# Mutation review of a minibinder against a diatom polyketide cyclase/dehydrase

The target was a polyketide cyclase/dehydrase from Bacillariophyta.

Target sequence: MAPCEVSATVRATPATIWSSCFEPMKWESWDPDLRELKDVSGPCDSGTTCTFAMNNGQDIPAELIDVRKNECLTFRGKAFFGTVKFEGNVLYRKIPNEEAISRIDYTFRLHGMLGGAVNLFQRDEVVHGTQGGLDNMVRLSEEAQRLN

Starting binder sequence: SEGKTAARGLQALIDAIDSKYGDSFSEEQRERFDELSSEAESLIREIESAPESEQGALFDEAVERFMEIMALLAEVRADIAAQ

This is the structural model for those sequences.
Amino acid sequence: MAPCEVSATVRATPATIWSSCFEPMKWESWDPDLRELKDVSGPCDSGTTCTFAMNNGQDIPAELIDVRKNECLTFRGKAFFGTVKFEGNVLYRKIPNEEAISRIDYTFRLHGMLGGAVNLFQRDEVVHGTQGGLDNMVRLSEEAQRLN
Amino acid sequence: SEGKTAARGLQALIDAIDSKYGDSFSEEQRERFDELSSEAESLIREIESAPESEQGALFDEAVERFMEIMALLAEVRADIAAQ
């Protein structure tokens, strides 16, 4: 299953990226497919669970797996009796020897029996949503950085 | 329920395939697509009235028909690329 991998340089520190995009967990601010995060069990940390309330009306339970503040986070969920599985990973690191410039690497993987079909059939939609999410992370982070 | 939401999602995927590729089907491919879609849609309707405990198994059957639609779609996409 081919993941969608997108990246960008952003004029913001990892701390600003964290505070503008990931904690508090209001991820609808950057994920264009997400209407709302619901039922958030705790802070943005490994083991936290939530519900992705999607724009298409679907509610998908999800969990955070590998959260290291100012560095990375991983989220994953299952839908449709496990036939759709997704995993997202955001890595954000300061570029060495640069004043307040970071790189964001966003990887989104859709798999499972039906999820694999969506990735094959609707690949352009998957790429568009993933790239749109990255673009929003960059915009929010740079706006927040300028206000600091 | 998850089963009803999944069934509606699967129906929407079938409709999207027909909308996007239906004009590219040969007469034989159109007939086969309609047959598979009808079978999947019957299962989707059954989910709407089924107890939650049965919805997963019915959904799995509908997905099997959809995977045959996806195999058909792979054939259609190959035909388009060969043009």

All structures and binding outcomes here were computational predictions, and none was measured.

## G56E

The first variant put glutamate in place of Gly56, in the binder's third helix, which only grazed the target's loop residue Phe81. The model suggested that G56E left affinity higher than before, and this variant became the parent for further mutations. Glu56 lay against Phe81, so the gain probably came from its methylene groups covering part of a ring that glycine could hardly reach.

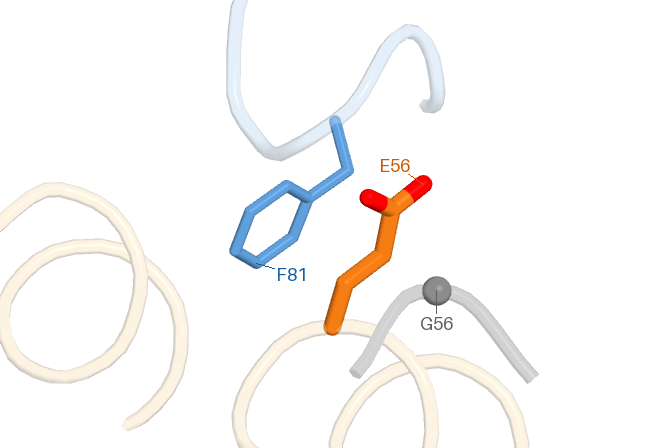
G56E beside target Phe81, with the old side chain in gray, the new one in orange and the target in blue. The close-ups each come from a single predicted structure, whose polar contacts are dashed; only those that persist from model to model count as bonds in the text.

## M70D

Met70, in the binder's third helix, rested on the target's helical residue Phe121. Were the binder to take on M70D, the predicted result would be essentially no change in binding, so the parent was kept. Asp70 had no lasting contact with the target, but binder Ala16 and Lys20 picked up contacts with Phe121, which may have made up for the loss.

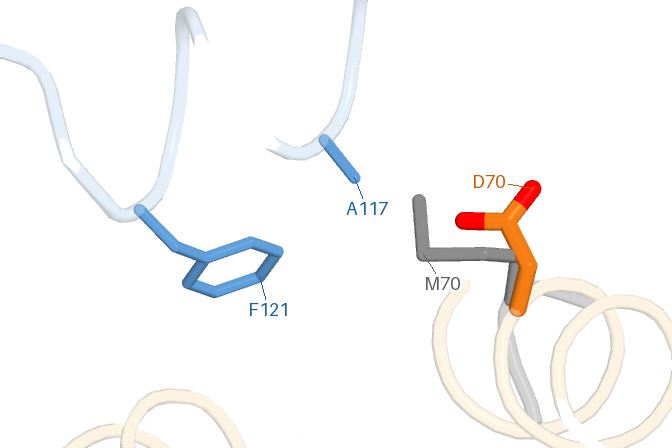
M70D with target Ala117 and Phe121.

## L73M

One turn further along, binder Leu73 also touched target Phe121 and was changed to methionine. The prediction for L73M was enhanced binding, and it joined G56E in the parent. Met73 met the same ring, so the contacts alone did not explain the gain. A flexible, unbranched side chain may simply have fitted the aromatic surface more closely.

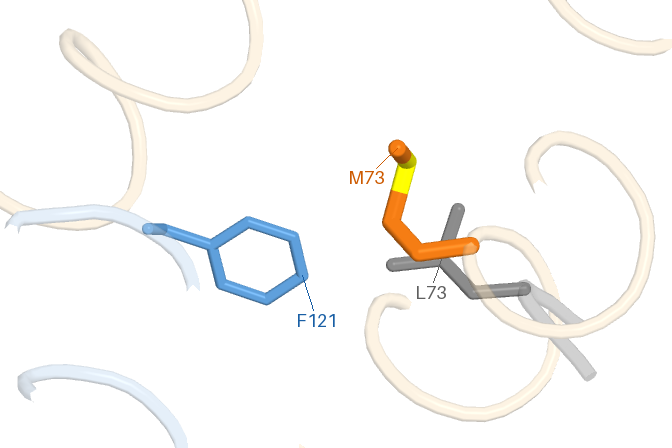
L73M beside target Phe121.

## T5V

Thr5, in the binder's first helix, sat against Gln58 on a target strand, and T5V exchanged its hydroxyl for a methyl group. Computed against the parent, the outcome was flat for binding, and the mutation was not kept. Val5 made the same contact, suggesting that the hydroxyl had contributed little.

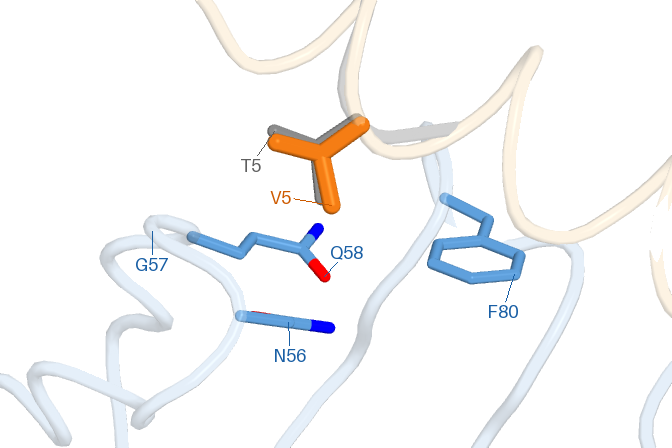
T5V with target Asn56, Gly57, Gln58 and Phe80.

## T5F/I17M

This variant changed two residues in the binder's first helix: Thr5, beside target Gln58, and Ile17, beside target Phe121. The model rated T5F/I17M a likely wash, and the parent stood.

Phe5 spread across target Asn56, Gly57 and Gln58, while Met17 stayed on Phe121. Binder Lys20 gained a hydrogen bond to the backbone of target Leu120, and binder Arg77 lost its contact with that residue. Covering a polar patch with a phenyl ring may have offered little, although opposing effects of the two mutations could not be excluded.

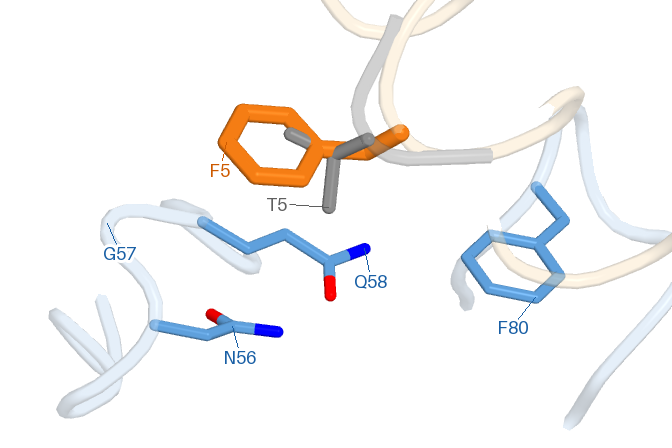
T5F with target Asn56, Gly57, Gln58 and Phe80.

## R77I

Arg77, late in the binder's third helix, leaned on target Leu120 before being replaced with isoleucine. The model suggested that R77I left affinity about where it was, and it was not carried forward. The shorter Ile77 made no persistent contact, which implied that the arginine's reach to Leu120 had been dispensable.

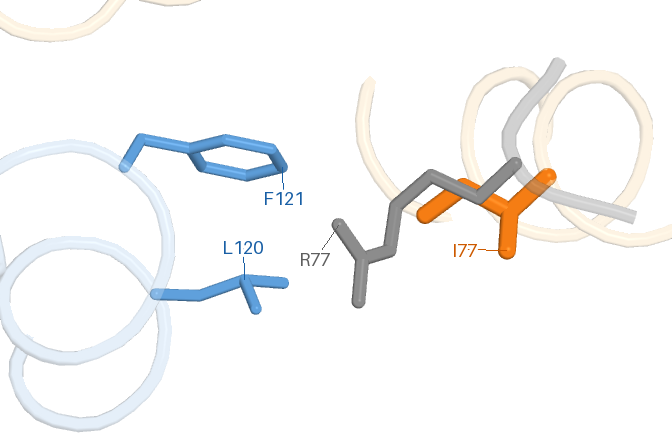
R77I near target Leu120 and Phe121.

## K20H

In the parent, Lys20 of the first helix formed a hydrogen bond to the backbone of target Phe121. Were the binder to adopt K20H, no real change in binding would be expected, and lysine was retained. His20 only brushed Phe121. The lost bond was probably worth little, as is common where water can compete for the same groups.

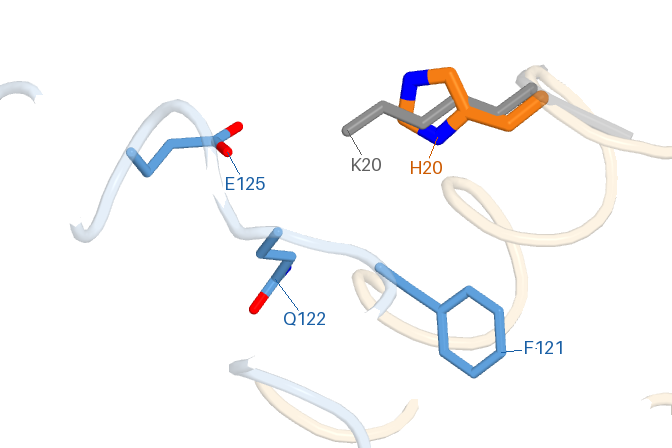
K20H with target Phe121, Gln122 and Glu125.

## L13Q

Leu13, in the middle of the binder's first helix, nestled against Ala117, Val118 and Gln122 on the target helix. The prediction for L13Q was sharply reduced binding, and the variant was dropped.

Gln13 still touched Val118 and formed a hydrogen bond to Gln122, but it no longer met Ala117. Binder Phe59 and Val63 also lost contact with target Leu114. The new bond apparently could not repay the cost of placing an amide on a largely hydrophobic surface and loosening the packing nearby.

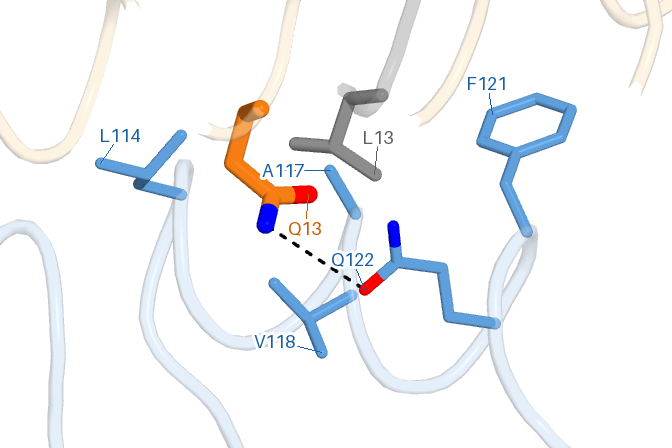
L13Q among target Leu114, Ala117, Val118, Phe121 and Gln122.

## F59Y

F59Y added a hydroxyl to Phe59 in the binder's third helix, where the ring contacted target Phe80, Phe81 and Leu114. Computed binding came out about level with the parent, which stayed unchanged. Tyr59 held on to both phenylalanines and reached target Thr83 with a hydrogen bond, but both it and binder Leu10 lost contact with Leu114. The polar gain and hydrophobic loss may have canceled.

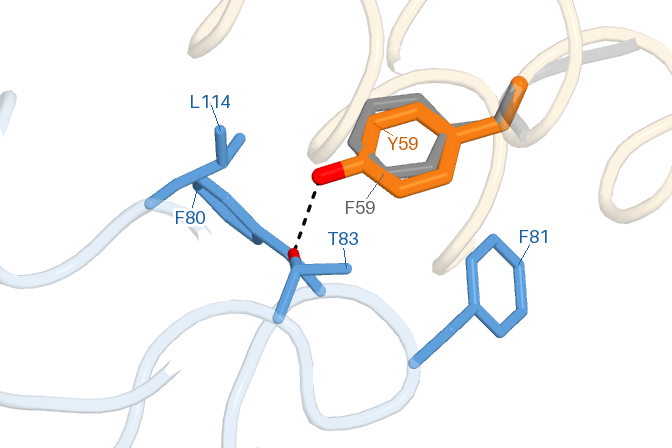
F59Y with target Phe80, Phe81, Thr83 and Leu114.

## D34N

Asp34, in the binder's second helix, had no regular contact with the target. D34N was predicted to be a wash and was left out. Asn34 was equally uninvolved, so removing a charge this far from the interface presumably mattered little.

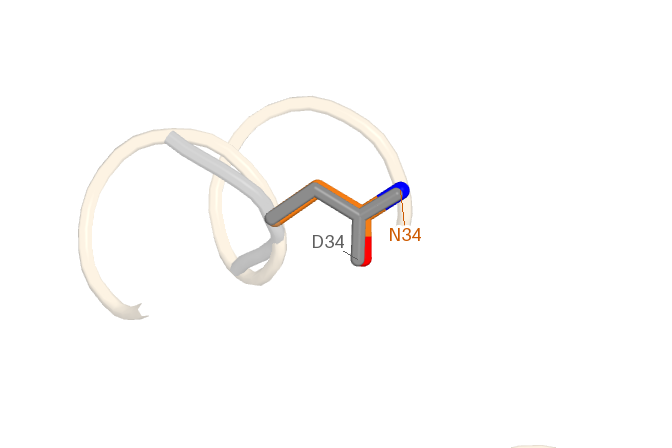
D34N, with no target residue close enough to be drawn.

## A6Q

Ala6, in the binder's first helix, tucked its methyl group against the target's loop residues Phe80 and Phe81. The model suggested that A6Q left affinity far lower than before, and alanine stayed. The variant could not be placed reliably on the target, so there were no new contacts to interpret. A longer, polar side chain plausibly did not fit where the helix approached the rings so closely.

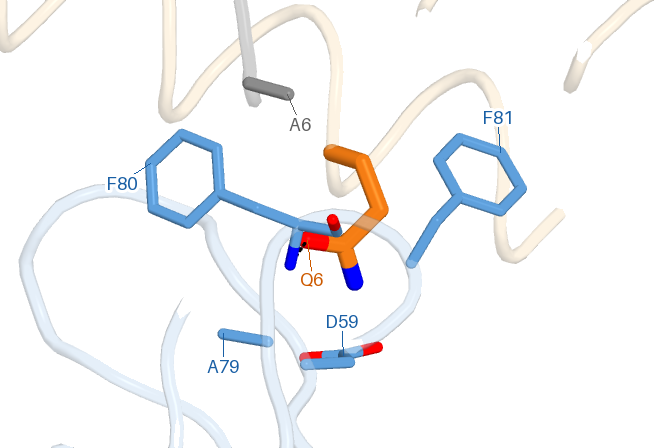
A6Q with target Asp59, Ala79, Phe80 and Phe81.

## G3I

Gly3, near the start of the same binder helix, made only glancing contact with target Phe81. Were the binder to take on G3I, the predicted result would be a large loss of binding, so the parent was retained.

Ile3 did settle against Phe81, and binder Lys20 gained packing against target Phe121. However, binder Glu2 lost its hydrogen bond to the Phe81 backbone, while binder Leu10 and Phe59 parted from target Leu114 and Phe80, respectively. The added bulk seemed to have bought a local contact by shifting the rest of the interface.

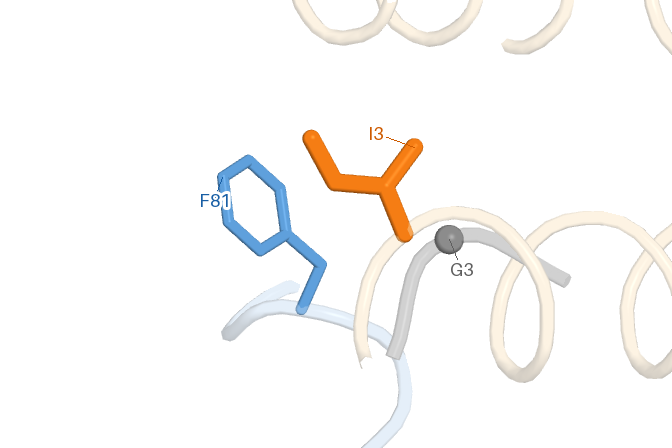
G3I beside target Phe81.

## R8L/A12L

Two leucines went into the binder's first helix, replacing Arg8, which had no stable target contact, and Ala12, which skimmed target Gln122. The prediction for R8L/A12L was reduced binding, and neither mutation was kept. Leu8 stayed clear of the target and Leu12 engaged Gln122 no more than alanine had. The contacts therefore did not explain the decline or show which mutation caused it.

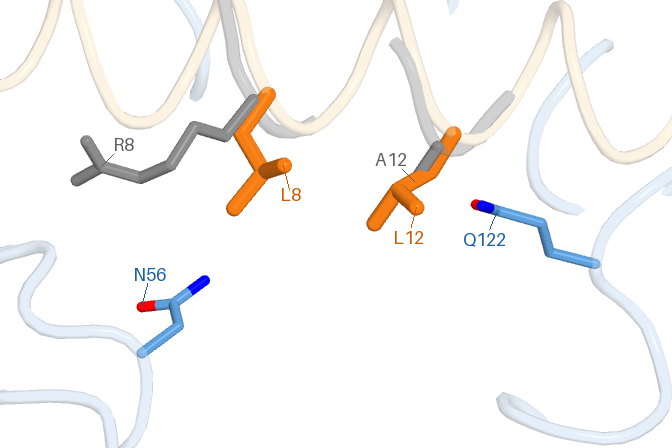
R8L/A12L with target Asn56 and Gln122.

## L13M

This variant placed methionine at binder position 13, where leucine contacted target Ala117, Val118 and Gln122. Computed against the parent, L13M was strongly negative for binding and was discarded. Met13 kept Ala117 and Val118 but touched target Leu114 instead of Gln122. Since methionine and glutamine both fared badly, hydrophobicity alone seemed insufficient, and the site probably depended on leucine's branched shape.

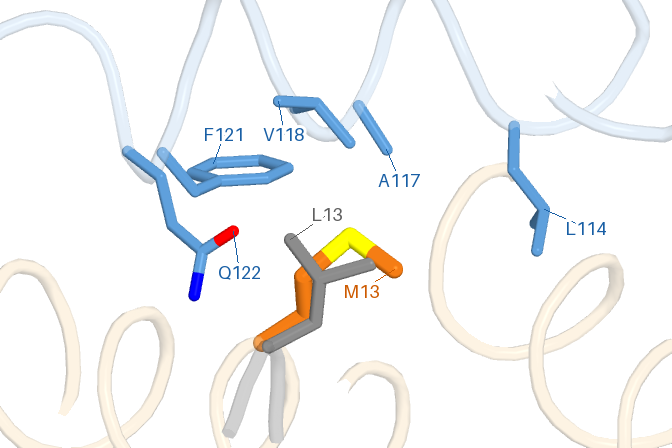
L13M among target Leu114, Ala117, Val118, Phe121 and Gln122.

## Y21M/D60M

Methionines replaced Tyr21, which lay against target Phe121 from the binder's first helix, and Asp60, in the third helix, which had no consistent target contact. The model rated Y21M/D60M a likely improvement, and both mutations entered the parent alongside G56E and L73M.

Met21 stayed on Phe121, and Met60 reached target Thr83 and Met113, while binder Arg77 let go of target Leu120. Replacing a carboxylate with a side chain that extended the hydrophobic interface was a plausible source of the gain, but neither mutation was tried alone, so the credit belonged to the pair.

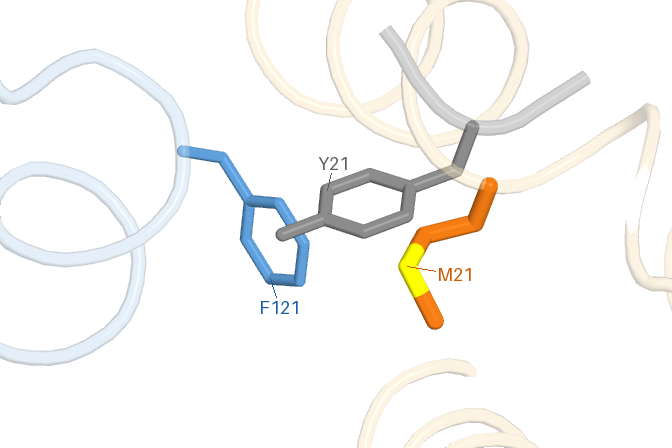
Y21M beside target Phe121.

## E56W

Binder Glu56, resting on target Phe81, was changed to tryptophan. The model suggested that E56W left affinity lower than in the new parent, so glutamate remained. Trp56 still contacted Phe81, but binder Phe59 lost its hold on target Leu114. Taken with G56E, this suggested that the position benefited from a medium-sized side chain, whereas a bulky indole disturbed its neighbor.

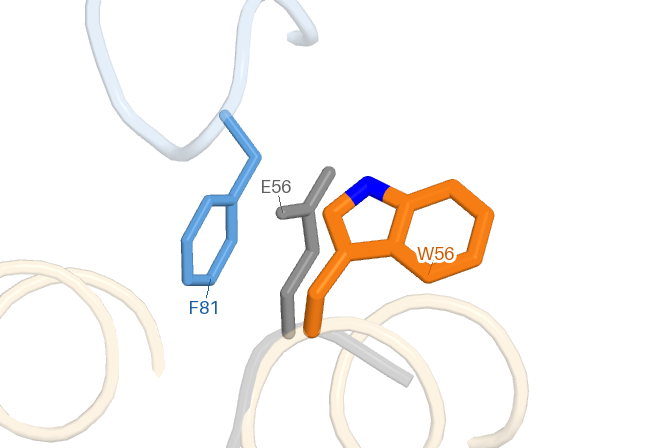
E56W beside target Phe81.

## A6M/M67A

This variant enlarged binder Ala6, against target Phe80 and Phe81, and trimmed binder Met67, which met the target's loop residue Met113 from the third helix. Were the binder to carry A6M/M67A, the expected result would be a loss of binding, and the pair was not adopted.

Met6 and Ala67 kept their predecessors' partners. Binder Glu2, however, lost both its hydrogen bond and its packing with Phe81, and binder Met60 came away from Met113. Crowding at position 6 would have agreed with the A6Q result, but thinner packing around Met113 could also have been responsible.

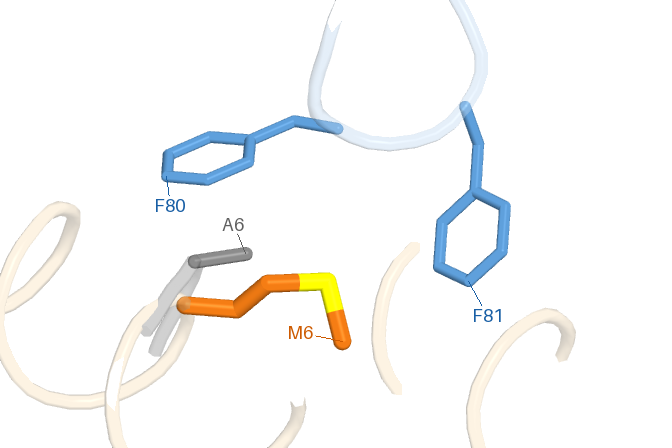
A6M with target Phe80 and Phe81.

## Y21M/G56E/D60M/L73M

The best design overall carried Y21M/G56E/D60M/L73M. It was predicted to bind far better than the starting binder, and its interface was modeled with confidence.

Final binder sequence: SEGKTAARGLQALIDAIDSKMGDSFSEEQRERFDELSSEAESLIREIESAPESEQEALFMEAVERFMEIMALMAEVRADIAAQ

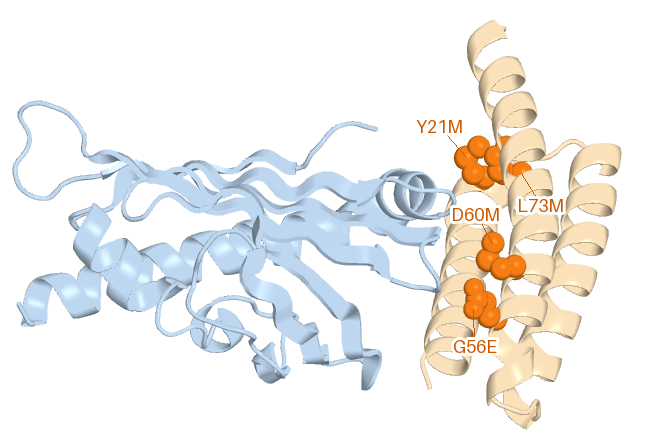
The whole final complex, with the target in pale blue, the binder in pale orange and the side chains of Y21M/G56E/D60M/L73M as orange spheres.

## What the predictions favored

The predictions favored a mostly hydrophobic face, built from the binder's first and third helices, spanning the target's Phe80 and Phe81 loop and its stretch from Met113 to Gln122. At the loop, they preferred very small residues at binder positions 3 and 6, which apparently let Glu2 reach the target backbone. The third helix complemented these with a medium-sized side chain at 56, here glutamate, and a ring at 59, where phenylalanine and tyrosine did about equally well.

Along the target helix, binder position 13 favored leucine over both alternatives tried. Binder Leu10, Val63 and Phe66 covered target Leu114, though they were never varied, and binder Met60, Val63 and Met67 gathered around target Met113. Target Phe121 was surrounded by binder Ala16, Ile17, Lys20, Met21 and Met70, a more forgiving region. Methionine was favored at 21 and 60 as a pair, and also at 73, although Met73 was not among the final contacts. Positions 5, 20, 34, 70 and 77 were indifferent to the single mutations tried.

The predictions argued against added bulk at 3 and 6, tryptophan at 56, replacing Leu13, and paired leucines at 8 and 12. They also gave no reward for a new hydrogen bond that came at the expense of hydrophobic packing around target Leu114.